The target is an IrrE N-terminal-like domain-containing protein from Lactobacillus, possibly just one domain of it: MNNTTKYLFNFAYDNQISIILDKKINVPFSDPKRRLVVINNYEPFPLAHEIAHILNDDPGILYFTQSKSSIEGGANKLAVKLLAEYYFDELDPELYNIDTFIRYYHIPTYLRDYCFDVIKWSKN

The starting binder is a nanobody, numbered sequentially along its chain rather than by an antibody scheme: QVQLVESGGGSVQAGGSLRLSCAASGYNILFFDMGWFRQAPGKEREGVAALKTLTGTTYYADSVKGRFTVSLDNAKNTVYLQMNSLKPEDTALYYCAATSVLLPGILPPDEVDYWGQGTQVTVSA

Folding the sequences together gives this model.
Amino acid sequence: MNNTTKYLFNFAYDNQISIILDKKINVPFSDPKRRLVVINNYEPFPLAHEIAHILNDDPGILYFTQSKSSIEGGANKLAVKLLAEYYFDELDPELYNIDTFIRYYHIPTYLRDYCFDVIKWSKN
Amino acid sequence: QVQLVESGGGSVQAGGSLRLSCAASGYNILFFDMGWFRQAPGKEREGVAALKTLTGTTYYADSVKGRFTVSLDNAKNTVYLQMNSLKPEDTALYYCAATSVLLPGILPPDEVDYWGQGTQVTVSA
């Protein structure tokens, strides 16, 4: 388990979100009513995305997708913010690189402008 | 459009307490980090507190540390500033602020995306 995934597990615990690893499922999913996330691997972005559905209190059971729909787009944006809080924490702003962040977490490339809006502190 | 509405200002004697509220509308507050500013007559607007809404991390100006506490009620989409042990020097117009940019600390005024209208706090000796 990588350090970002450990951070996400700790974040979920602190927010009363249950995470279950089930390697037999095809795609990660969340059930916000139960505050439950089910993952099939330890990749950070899908996990952050499903946690974001819980934080947004999105309706129904939500299966991981990179769709731009309003519900999925909102989850993607919160997932970016959650990962950025960890990735850029205590990092020297001179070392900030948005494209490296996107590649490291396999963030959908349509979110690049949003990442710039969130992480523009590098201008200091 | 995000709108921020402050309330809870008023007059109080030195040593008293006030709680300011900032209700956000239009968007989920978790997409923003939040801050409180104040401006006394004849002075520049200064940041007093900030909150990372996702992590709960807080920052305070040295002049208010230990006396002021910022907090979030996510269910009400509202940020609070609890002000204890108030001093006449705390007299100012207090503003709620929101930013979409990651906070490294107290929010710089030029990174604020949305301002509230302000609420007056007056502390008498």

The site is largely helical. The nanobody's CDR1 and CDR2 loops gather around the target's Lys81 and Glu85, while CDR3 reaches the target's Ala84, Val118 and Lys120. All structures here are modelled, so every effect on binding is a prediction, not a measurement.

## Positions 54 and 104

Were the binder to carry L54Y and P104I, how would it fare against the starting design? Far worse, by prediction. Leu54 in CDR2 rests on the target's Lys81 and Leu82, while Pro104 in CDR3 makes no lasting contact. The candidate cannot be placed reliably, so crowding by the larger tyrosine is only a guess.

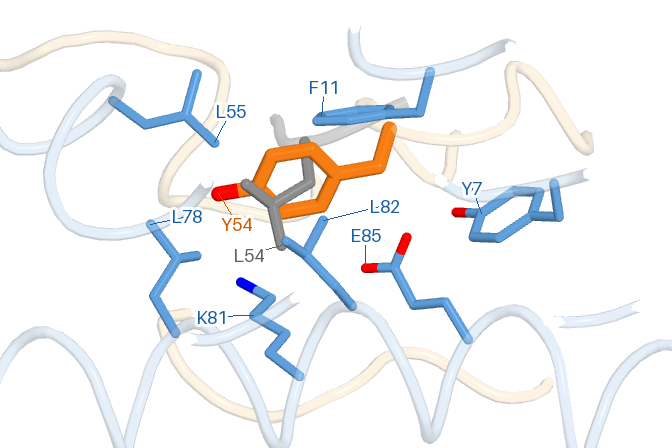
L54Y near the target's Lys81 and Leu82, with the old side chain gray, the new one orange and target residues blue. In every panel, a dashed line is a polar contact in that particular model; the text counts only contacts that most of the models share.

## Positions 31 and 111

Would ordering F31R with E111R give us a better binder? Yes, the prediction is better, and both mutations carry forward. In CDR1, Phe31 lies against the target's Gly74, Lys77 and Leu78; arginine keeps the Leu78 contact but brings positive charge near Lys77. In CDR3, position 111 gives up a salt bridge to the target's Lys120 and merely grazes Lys120 and Trp121. These contacts do not explain the gain.

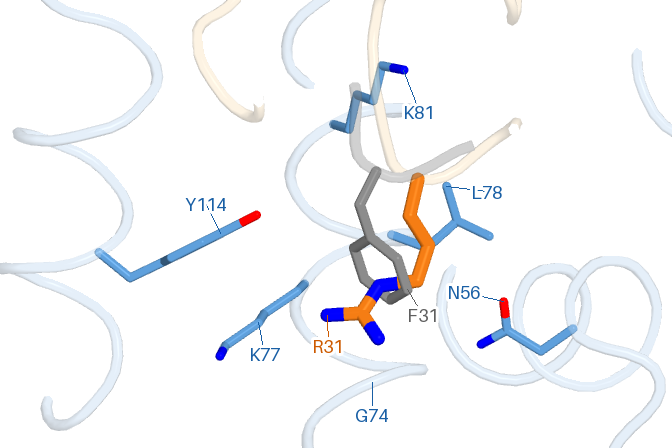
F31R beside the target's Gly74, Lys77 and Leu78.

## Positions 54 and 102

Are L54S and L102I favourable together? No, they are predicted to bind worse than the best design so far. Ser54 trades leucine's packing on the target's Phe11, Leu78, Lys81 and Leu82 for a hydrogen bond to Glu85. In CDR3, Ile102 broadens its packing and keeps the backbone hydrogen bond to the target's Val118. But the binder's Leu30 and Phe32 lose their backbone bonds to Lys81, and new contacts elsewhere apparently cannot compensate.

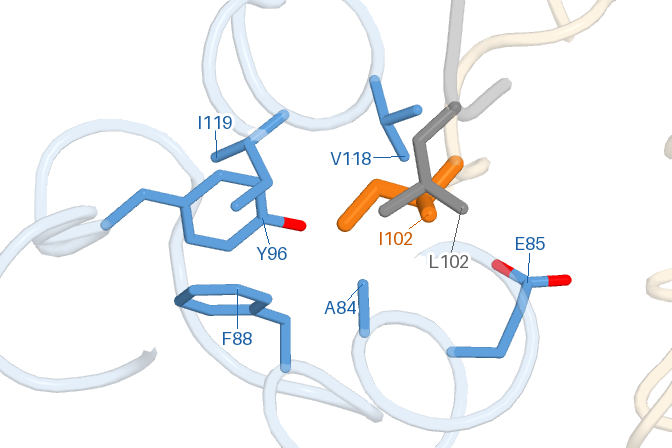
L102I among the target's Ala84, Glu85, Phe88 and Tyr96.

## Positions 101 and 104

Does combining V101I and P104R reduce binding? No, predicted binding improves, and we keep both. Ile101 settles against the target's Lys120, which valine only brushes. Arg104 reaches the target's Pro93, where proline has no lasting contact, and the binder's Leu102 adds packing on the target's Ala84. Longer side chains plausibly help CDR3 meet the surface, though we cannot divide the credit.

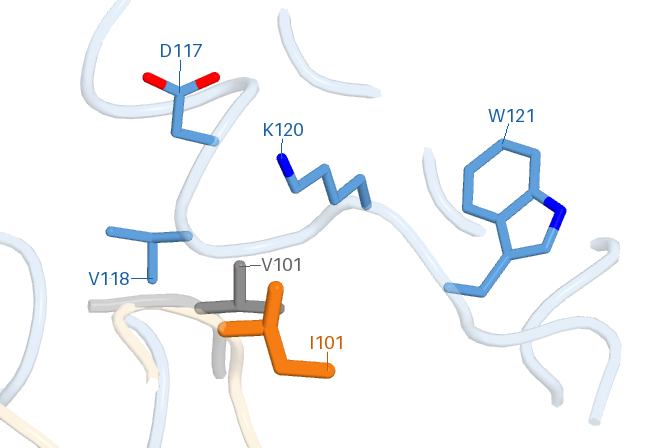
V101I near the target's Val118, Lys120 and Trp121.

## Positions 30 and 101

Should L30Y with I101V be avoided? Not necessarily: predicted binding is about the same, and the best design so far stands. Tyr30 in CDR1 keeps leucine's contacts with the target's Leu55 and Lys81 and adds Leu78. Val101 touches the target's Trp121 as well as Lys120, while the binder's Asn28 loses its hydrogen bond to the target's Asn56. Gains and losses may cancel.

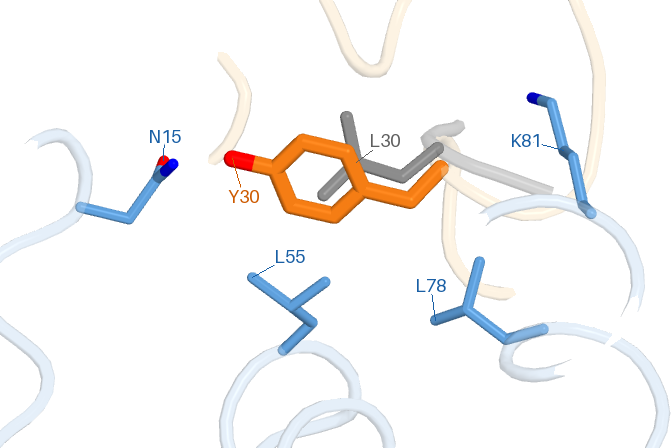
L30Y beside the target's Leu55, Leu78 and Lys81.

## Positions 32 and 111

If we introduce F32M and R111W, should we expect improvement? No, expect a decline. Trp111 packs on the target's Lys120, Trp121 and Ser122, which arginine only skims. In CDR1, however, Met32 loses phenylalanine's backbone hydrogen bond to the target's Lys81. A side chain can influence where its backbone sits, and that loss may outweigh the extra packing.

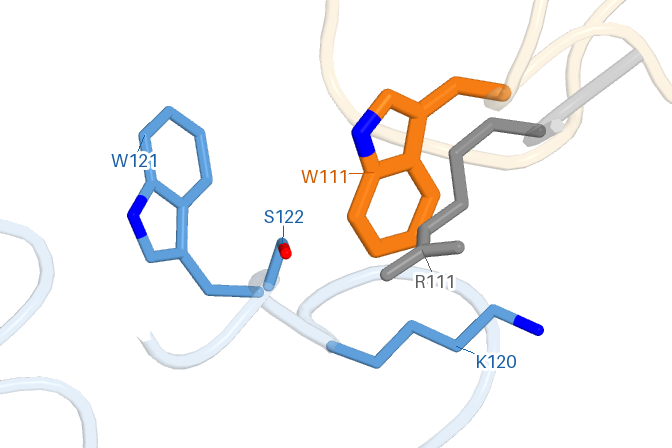
R111W against the target's Lys120, Trp121 and Ser122.

## Positions 33 and 108

How would a candidate with D33E and P108I compare with the best design so far? It is predicted to be far worse. Like aspartate, Glu33 in CDR1 forms a salt bridge with the target's Lys81 and sits near the like-charged Glu85. Neither residue at CDR3 position 108 holds a contact, yet the binder's Leu102 leaves the target's Phe88. The contacts explain little; perhaps proline's rigid ring shapes the loop.

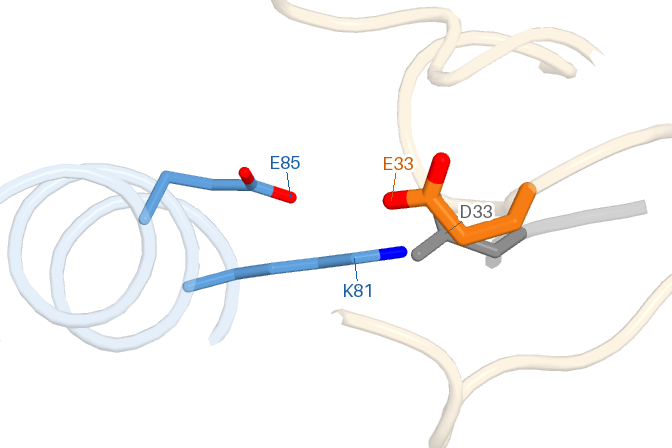
D33E beside the target's Lys81 and Glu85.

## Positions 28 and 57

Would N28T with T57K buy us a better binder? Yes, according to the prediction, and both carry forward. In CDR1, Asn28 hydrogen-bonds to the target's Asn56 and the Leu55 backbone, whereas Thr28 simply packs on Asn56. Position 57 in CDR2 has no persistent contact before or after. The contacts leave this gain unexplained.

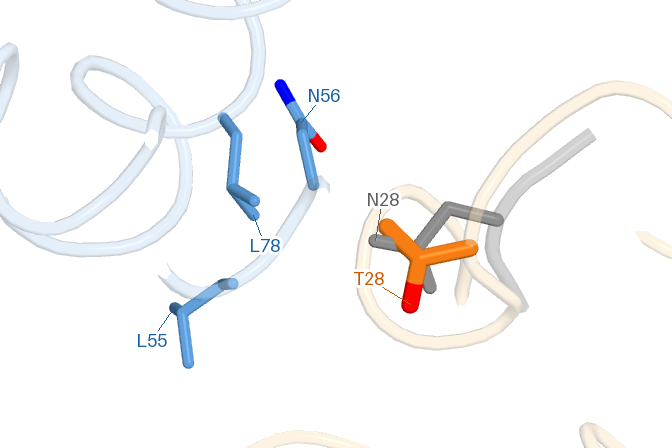
N28T near the target's Leu55 and Asn56.

## Positions 31 and 102

Is R31K with L102G a favourable change? No, it is predicted to be strongly unfavourable. Lysine preserves the charge of Arg31, which packs on the target's Lys77 and Leu78. Glycine removes the side chain with which Leu102 meets the target's Ala84, Glu85, Phe88 and Val118. Losing that hydrophobic anchor is a plausible cause, but no dependable arrangement emerges to inspect.

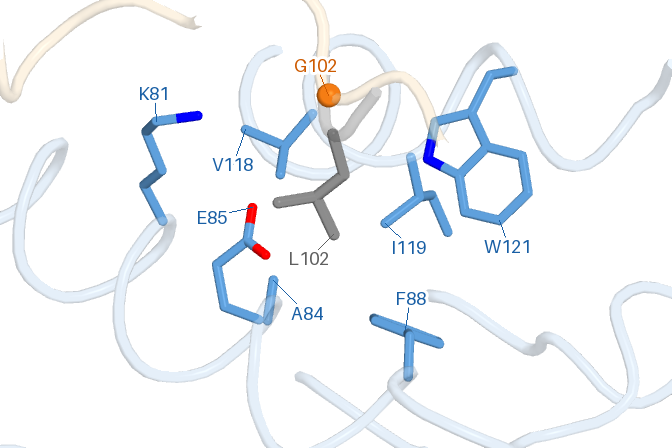
L102G near the target's Ala84, Glu85, Phe88 and Val118.

## Positions 31 and 102 again

Do R31W and L102R weaken binding? Yes, the predicted drop is large. Trp31 covers the target's Gly74, Lys77 and Leu78 without arginine's charge. Arg102 gains a salt bridge to the target's Glu85 but loses leucine's packing and the backbone bond to Val118. Binder positions 28, 54 and 101 also shed contacts. A charge pair seems a poor substitute for filling this largely nonpolar patch.

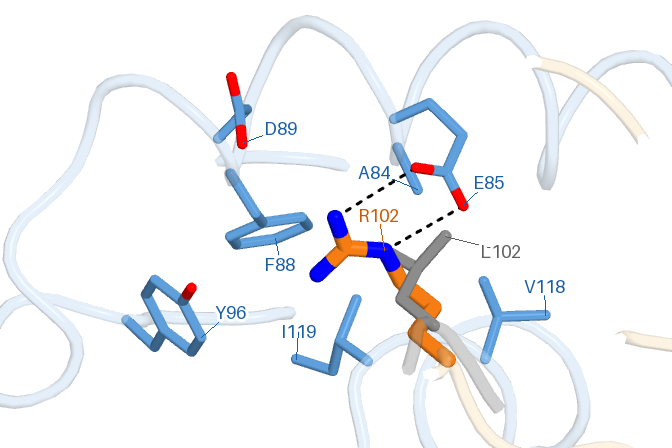
L102R among the target's Ala84, Glu85, Phe88 and Val118.

## Positions 28 and 31

Should we avoid the reversions T28N and R31F? Yes, predicted binding falls. Asn28 regains its hydrogen bond to the target's Asn56, and Phe31 spreads across the target's Asn56, Gly74, Lys77 and Leu78. The contacts look richer and do not account for the decline. We can infer that Thr28, Arg31 or their combination helps.

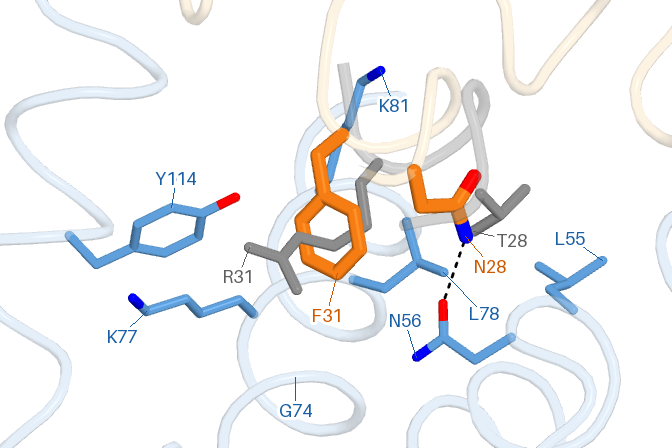
R31F and T28N near the target's Asn56, Lys77 and Leu78.

## Positions 33 and 108 again

If we bring in D33A and P108L, should the binder improve? No, expect a steep decline. Alanine cannot make Asp33's salt bridge to the target's Lys81, and leucine replaces a proline that now rests on the target's Trp121. The modelled placement is too uncertain to show which loss matters.

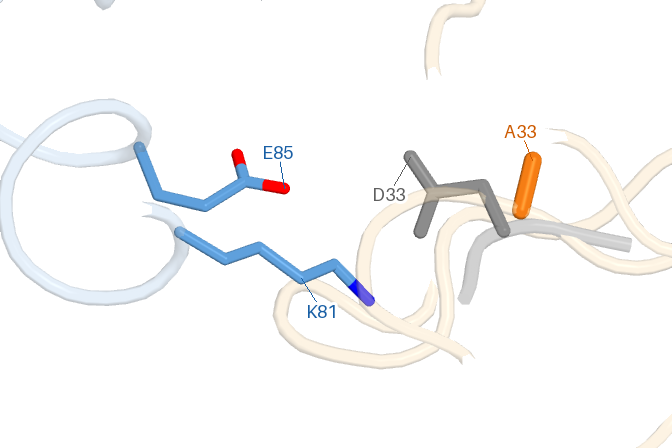
D33A, laid onto the earlier design's pose, beside the target's Lys81 and Glu85.

## Positions 31 and 108

Were the binder to carry R31N and P108G, where would it stand? Far below the best design so far, by prediction. The shorter Asn31 loses arginine's packing on the target's Lys77 and Leu78. Position 108 loses the target's Trp121, as do the binder's Ile101 and Arg111, suggesting that flexible glycine loosens CDR3.

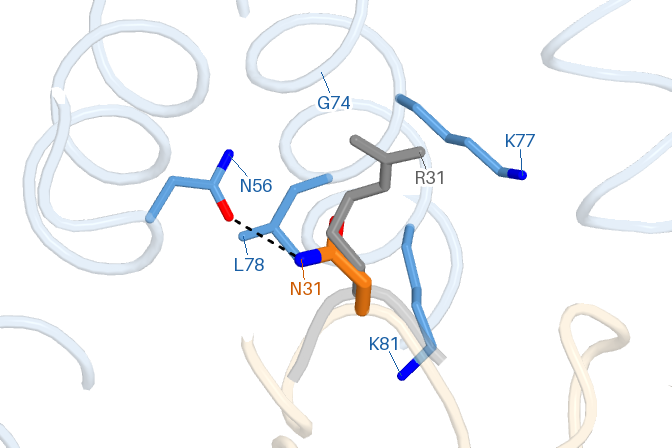
R31N near the target's Gly74, Lys77 and Leu78.

## Positions 33 and 101

Would ordering D33N with I101G get us a better binder? No, just an equivalent one in the prediction, so neither is kept. Asn33 hydrogen-bonds to the target's Lys81 and Glu85, giving up a salt bridge but also a repulsion, perhaps an even trade. Gly101 loses isoleucine's packing on the target's Trp121, so bulk here seems dispensable, at least in this pairing.

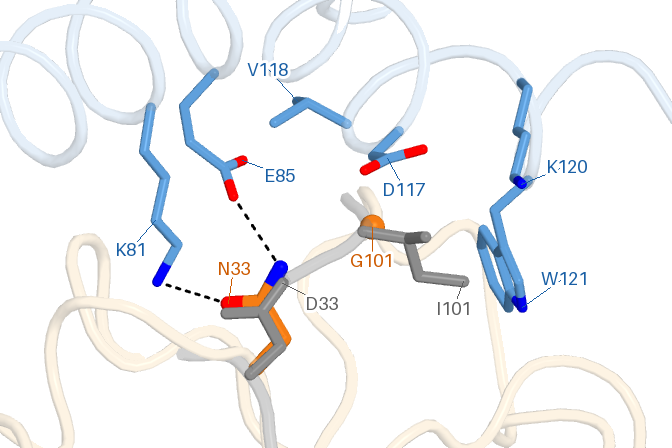
D33N and I101G with the target's Lys81, Glu85, Val118 and Trp121.

## Positions 30 and 100

Do L30Y and S100N favour binding? They are predicted to be neutral, and we keep neither. Tyr30 again adds the target's Leu78, though the binder's Arg31 leaves it for the target's Tyr114. In CDR3, Ser100 hardly reaches the target, while Asn100 hydrogen-bonds to its Asp117. The binder's Asp113 also nears that negative charge, possibly offsetting the new bond.

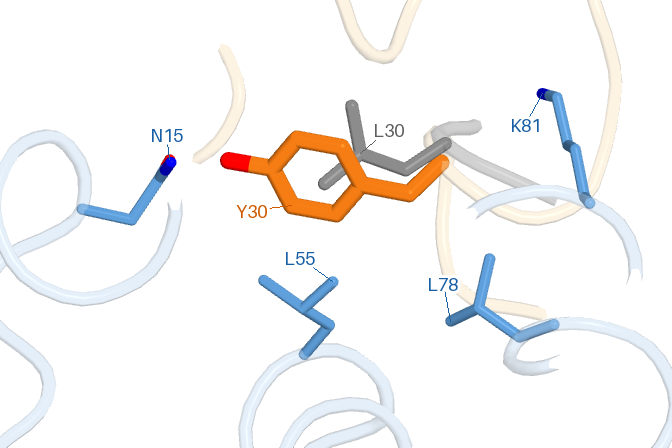
L30Y near the target's Leu55 and Leu78.

## Positions 28 and 33

Does pairing T28S with D33Y reduce binding? Yes, sharply, in the prediction. Serine trims a methyl group from Thr28, which touches the target's Asn56, and tyrosine replaces Asp33 beside the target's Lys81 and Glu85. A bulky ring may fit poorly there, but the candidate finds no trustworthy binding position to confirm it.

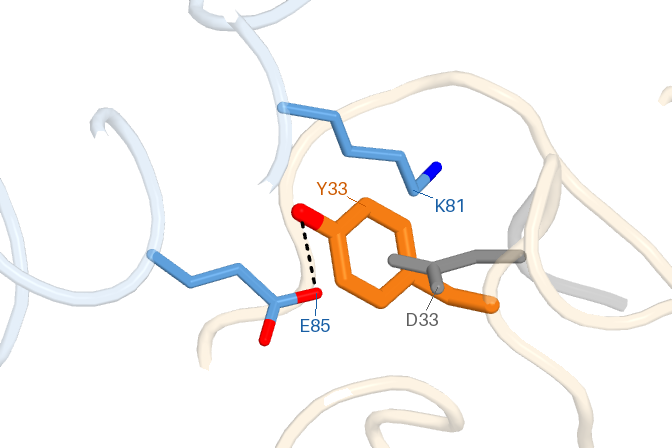
D33Y beside the target's Lys81 and Glu85.

## The design and its target

The best design overall carries N28T, F31R, T57K, V101I, P104R and E111R. It has a confidently modelled interface and is predicted to bind far better than the start: QVQLVESGGGSVQAGGSLRLSCAASGYTILRFDMGWFRQAPGKEREGVAALKTLTGKTYYADSVKGRFTVSLDNAKNTVYLQMNSLKPEDTALYYCAATSILLRGILPPDRVDYWGQGTQVTVSA

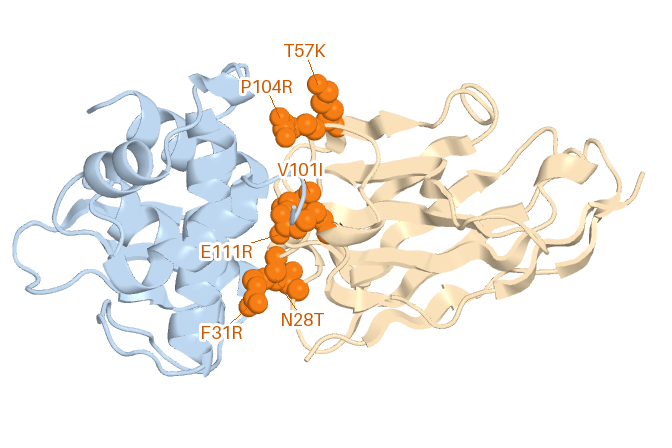
The whole final complex, with the target pale blue, the binder pale orange and side chains that differ from the start as orange spheres.

So what does this target want? Mutations came in pairs, so preferences at single positions remain inferences. The predictions favour surrounding the target's Lys81 with backbone hydrogen bonds from the binder's Leu30 and Phe32, a hydrogen bond from Thr53, and a small polar partner at 33, aspartate or asparagine. The binder's Lys52 pairs with the target's Glu85.

They also favour two hydrophobic anchors on the binder: Leu54 against the target's Phe11 and Leu82, and Leu102 against Ala84, Phe88 and Val118. Around the target's Trp121, they favour keeping the binder's Pro108 and the long side chains of Arg104 and Arg111. Binder Thr28 and Arg31 are preferred together, while positions 30 and 101 look tolerant.

The predictions argue against replacing either leucine anchor or Pro108, disturbing the backbone bonds to Lys81, or putting alanine, glutamate or tyrosine at binder position 33. Extra contacts alone are no assurance of better predicted binding.